# Mutating a minibinder against an Mrr-like N-terminal domain

The target was the restriction system protein Mrr-like N-terminal domain-containing protein from Lactobacillaceae.

Target sequence: MFDYTTATRDQKEEFLQDKILICLQATKQPMTNAQIREYLLKHVDELPANVTKLTTSKKGSVYSDFQIRVNMSITSLYKGGLVDHPKRGVTELTQLGKSINLNTGRKHMHKLIVEGWQK

Starting binder: GPTPAEVAEVKRRLLEVVEQVPTSRAELREQAREYKELYEAVKGYPDQDLADELRDLIAFVEGYI

All structures and changes in binding described here were computed, and none was checked by experiment.

## Design 1

If I had to sum up the predicted effect of serine in place of the binder's Glu53 in a word, it would be neutral. The glutamate, on helix 3, had lain against target Ser57, Ser61 and Tyr63, hydrogen bonding to the latter two. Serine only grazed Ser57 and Tyr63, so those bonds seemed dispensable, though new packing elsewhere may have compensated. The starting design remained the reference.

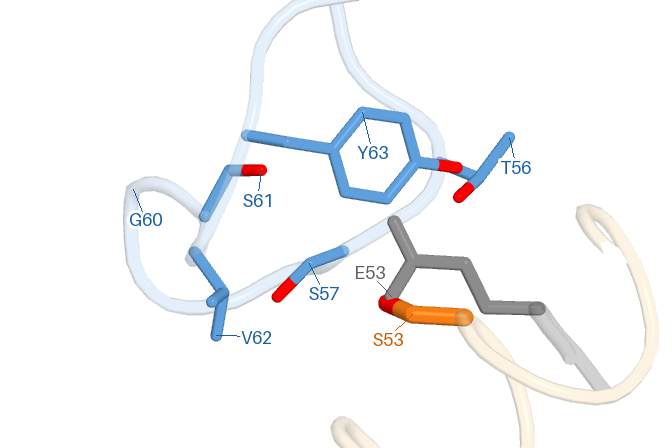
Serine (orange) in place of binder Glu53 (gray), with target residues in blue, including Ser57, Ser61 and Tyr63. Dashes in these pictures mark polar contacts in a single prediction; only those that persist from model to model count as bonds in the text.

## Design 2

Here is what glutamine in place of Glu53 did to the binder: it raised the predicted affinity. The amide still rested on target Ser61 and Tyr63, but now hydrogen bonded to the backbone of Val62. Unlike a carboxylate, an amide can donate a hydrogen bond, which may have suited this loop. This design became the reference.

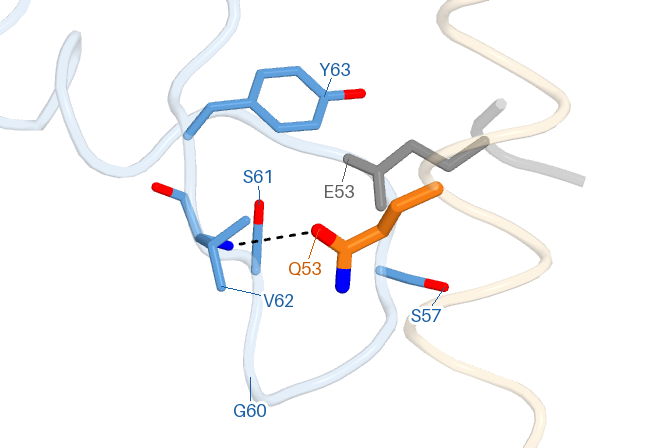
Glutamine in place of binder Glu53, beside target Ser61, Val62 and Tyr63.

## Design 3

Alanine in place of Lys11, with aspartate in place of Glu19: likely a far poorer binder than the reference. On helix 1, Lys11 had leaned on target Val62, while Glu19 had formed a salt bridge with Arg37 and hydrogen bonds with Asn33, Gln67 and Asn71. The variant could not be placed reliably on the target, leaving each mutation's share unknown. Neither was kept.

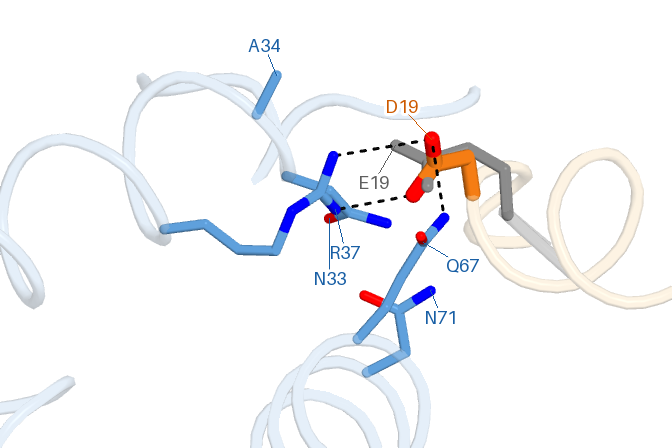
Aspartate in place of binder Glu19, near target Asn33, Arg37, Gln67 and Asn71.

## Design 4

With arginine in place of Glu19, the binder was expected to bind far more weakly. No dependable complex emerged, but the charge reversal suggested a cause: a positive side chain would face target Arg37, the glutamate's former salt-bridge partner. Glu19 stayed.

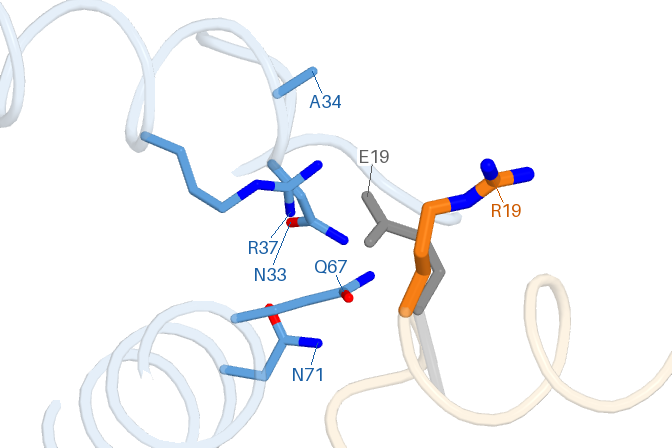
Arginine in place of binder Glu19, overlaid on the earlier pose near target Arg37 and Gln67.

## Design 5

Given asparagine in place of Pro22, the variant was predicted to fall far short of the reference. The proline, in the loop after helix 1, had sat against target Met72 while its backbone hydrogen bonded to Thr75. The variant's position was uncertain; plausibly the rigid ring had held the loop in shape for both interactions. Proline was retained.

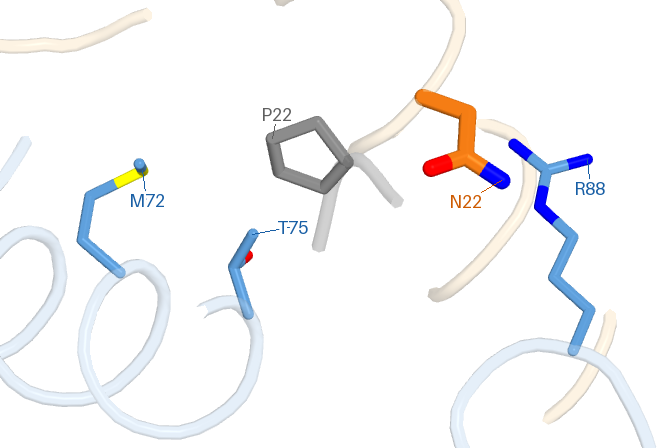
Asparagine in place of binder Pro22, overlaid on the earlier pose near target Met72 and Thr75.

## Design 6

In a word, the prediction for tyrosine in place of Phe60 was better, and by a wide margin. This helix 3 ring kept its packing against target Arg9, Ile68, Arg69 and Met72, and the added hydroxyl hydrogen bonded to Glu13. A polar tip probably suited a patch where greasy and charged side chains met. This design became the reference, carrying Gln53 and Tyr60.

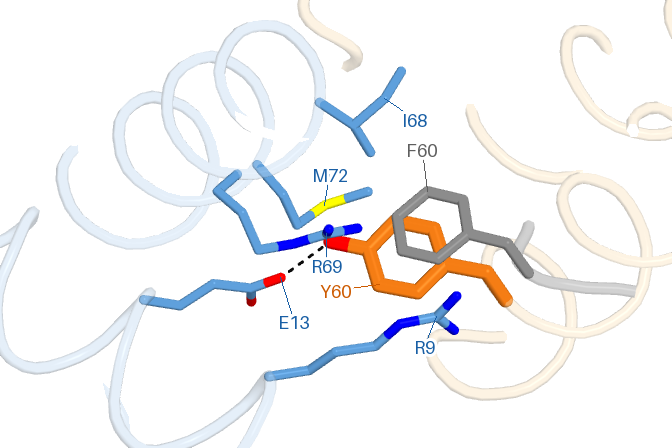
Tyrosine in place of binder Phe60, among target Arg9, Glu13, Ile68, Arg69 and Met72.

## Design 7

Aspartate in place of Glu19, together with asparagine in place of Asp49, lowered the predicted affinity. Asp19 kept the salt bridge to target Arg37 but lost the bonds to Asn71 and from its side chain to Asn33. On helix 3, Asn49 still bonded to target Ser57 and reached Lys59 and the Gly60 backbone. Either the shorter acid or the lost charge near Lys59 could have been responsible, and both mutations were dropped.

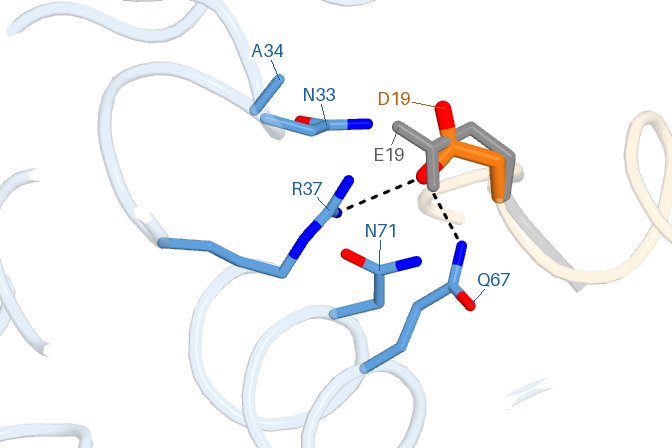
Aspartate in place of binder Glu19, facing target Asn33, Arg37, Gln67 and Asn71.

## Design 8

Aspartate in place of Leu57: likely a much weaker binder than the reference. The leucine, on helix 3, had nestled against target Tyr63 and Ile68. Aspartate gained a hydrogen bond to Tyr63 but let go of Ile68, and the bond presumably could not repay the cost of putting a charge on a hydrophobic patch. Leu57 stayed.

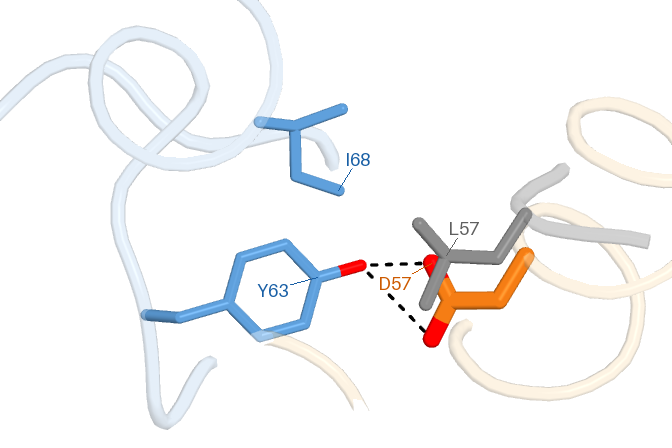
Aspartate in place of binder Leu57, beside target Tyr63 and Ile68.

## Design 9

With alanine in place of Leu15 and asparagine in place of Tyr60, the binder was expected to bind more tightly. Leu15, on helix 1, had covered target Val62 and Tyr63, whereas alanine merely brushed Val62. Asn60 gave up the ring's packing and its bond to target Glu13 for a hydrogen bond to Arg69. Binder Arg25, Gln53 and Tyr64 picked up packing, but the contacts did not readily explain the gain, and neither mutation could be credited alone. This design became the reference, carrying Ala15, Gln53 and Asn60.

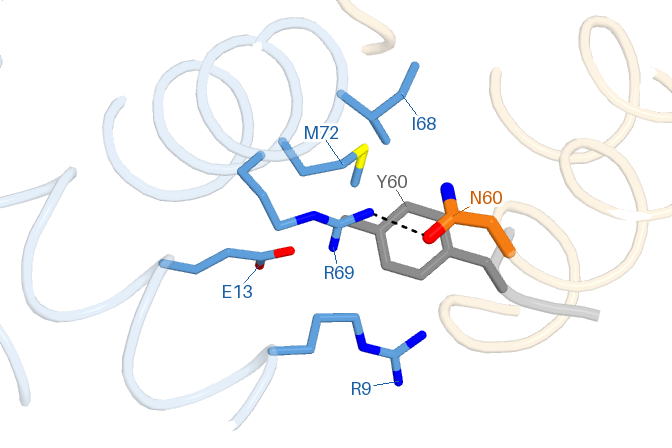
Asparagine in place of binder Tyr60, near target Arg9, Glu13, Ile68, Arg69 and Met72.

## Design 10

Given glutamate in place of Gln53, the variant was expected to roughly equal the reference. Glutamate kept the hydrogen bonds to target Ser57 and Ser61 and lost the one to the Val62 backbone. The amide's earlier advantage thus seemed to depend on the rest of the binder. Gln53 stayed.

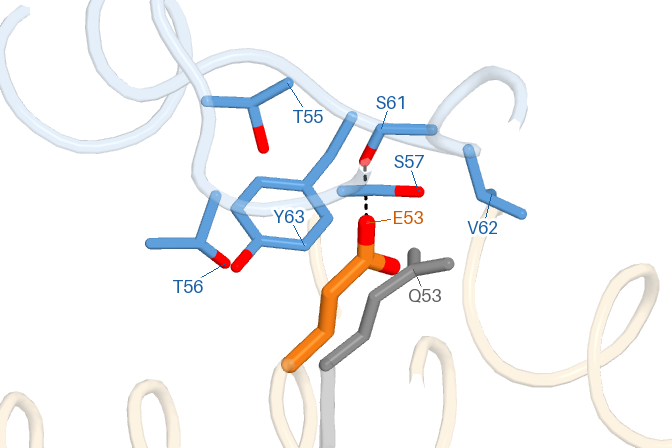
Glutamate in place of binder Gln53, beside target Ser57, Ser61, Val62 and Tyr63.

## Design 11

My one-word summary of threonine in place of Leu50, as modelled, would be neutral. This helix 3 leucine had only skimmed target Val62, and threonine made no lasting contact, so there was probably little to lose. The reference was unchanged.

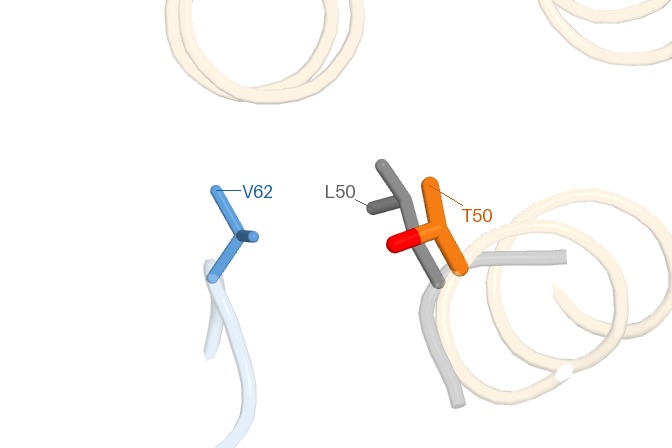
Threonine in place of binder Leu50, near target Val62.

## Design 12

Here is what asparagine in place of Pro22 and isoleucine in place of Gln53 did: they sharply lowered the predicted affinity. No trustworthy complex was obtained. Isoleucine's side chain could not reproduce the glutamine's hydrogen bonds to the target's Ser57 loop, but Asn22 alone had already been very damaging, so isoleucine could not be judged. Both were discarded.

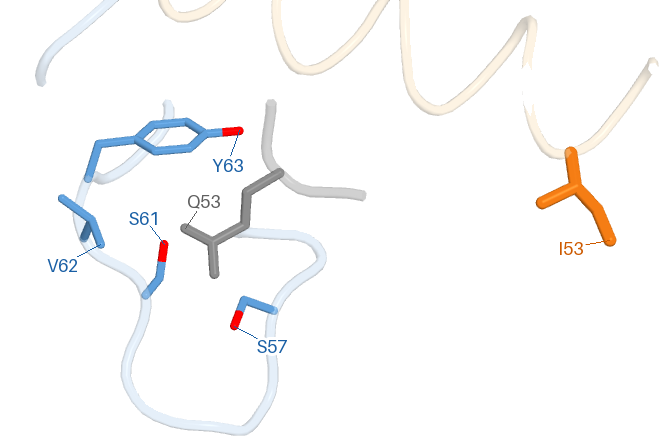
Isoleucine in place of binder Gln53, overlaid on the earlier pose near target Ser57, Ser61, Val62 and Tyr63.

## Design 13

Lysine in place of Leu14: likely far weaker than the reference. The leucine, on helix 1, had rested on target Val62. Lysine only glanced off Tyr63, and binder Lys11 also lost its hold on Val62. I suspect the charge was unwelcome at this greasy spot, and it may have unsettled the binder's own core. Leu14 stayed.

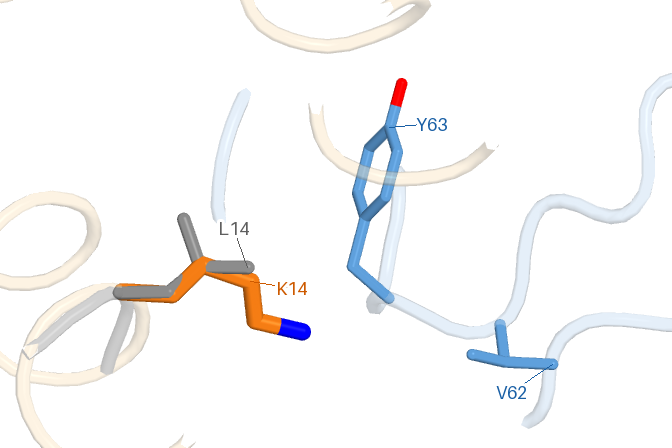
Lysine in place of binder Leu14, near target Val62 and Tyr63.

## Design 14

With aspartate in place of Thr23, the binder was predicted to bind about as before. This loop residue still lay against target Tyr78 and added a hydrogen bond to His85, perhaps too exposed to water to be worth much. The mutation was not carried forward.

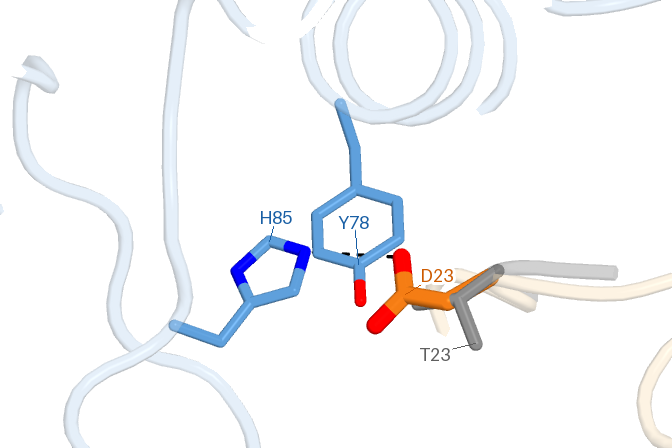
Aspartate in place of binder Thr23, beside target Tyr78 and His85.

## Design 15

Given glutamate in place of both Ala8 and Gln53, the variant was expected to roughly match the reference. Position 8, on helix 1, had no steady hold on the target before or after. Glu53 bonded to target Ser61 but no longer to Ser57 or Val62, and the result agreed with that for Glu53 alone. Neither was adopted.

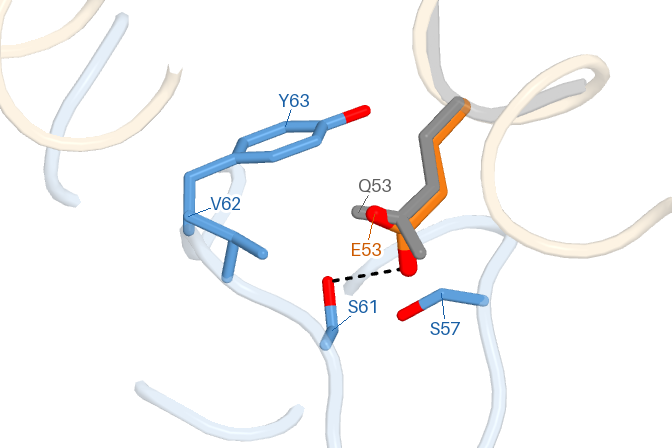
Glutamate in place of binder Gln53, near target Ser57, Ser61, Val62 and Tyr63.

## Design 16

In a word, the prediction for tyrosine in place of Val18 with tryptophan in place of Tyr64 was worse, and greatly so. Val18, on helix 1, had fitted against target Tyr63 and Ile68, its backbone bonded to Asn71. Tyr64, on helix 3, had hydrogen bonded to target Glu13 and Arg69 and lain against Met72 and Trp117. The variant found no convincing placement; either larger ring might have crowded the interface. Both were dropped.

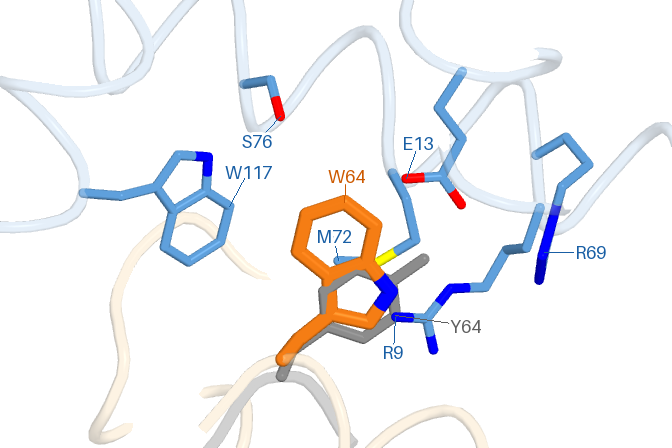
Tryptophan in place of binder Tyr64, near target Glu13, Arg69, Met72 and Trp117.

## Design 17

Leucine in place of Tyr64 cut the predicted affinity steeply. Again the complex could not be modelled with confidence. Leucine offered neither a flat ring for target Met72 and Trp117 nor a hydroxyl for Glu13 and Arg69, and either absence could have mattered. Tyr64 was retained.

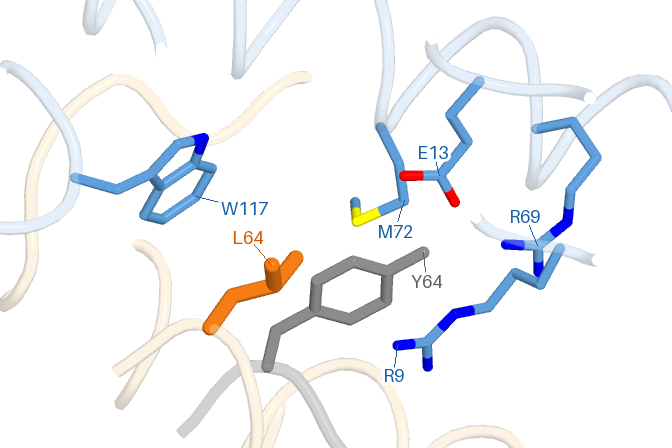
Leucine in place of binder Tyr64, near target Glu13, Arg69, Met72 and Trp117.

## What the target wanted

The best overall was design 9, with alanine in place of Leu15, glutamine in place of Glu53 and asparagine in place of Phe60. It had a confidently modelled interface and was predicted to bind far better than the starting design.

Final binder: GPTPAEVAEVKRRLAEVVEQVPTSRAELREQAREYKELYEAVKGYPDQDLADQLRDLIANVEGYI

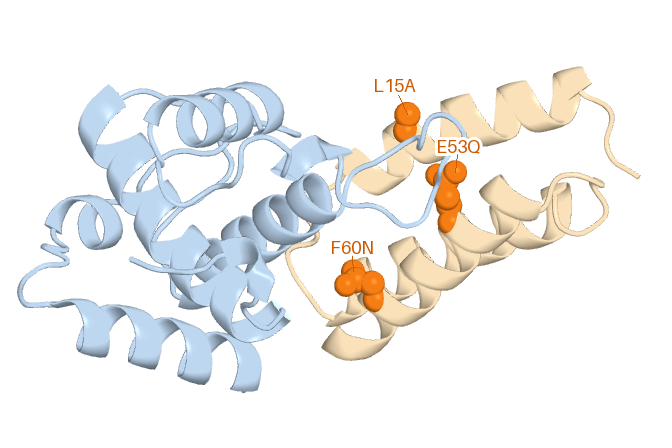
The final complex, with the target in pale blue, the binder in pale orange and the mutated side chains as orange spheres.

The predictions favored hydrophobic residues over target Val62, Tyr63 and Ile68, supplied by binder Leu14, Val18 and Leu57. They also favored binder Glu19 opposite target Arg37, Pro22 beside Met72 and Thr75, and Tyr64, whose ring and hydroxyl spanned Met72, Trp117, Glu13 and Arg69.

At binder position 60, they favored a side chain able to hydrogen bond: tyrosine to target Glu13, or asparagine to Arg69, the latter tried only alongside Ala15. Position 53 was more forgiving, with glutamine ahead of glutamate in one setting and level in another. Positions 8, 23 and 50 tolerated the polar replacements tried.

The clearest things to avoid, according to the predictions, were lysine at binder position 14, aspartate at 57, a positive charge at 19, and losing either Pro22 or Tyr64.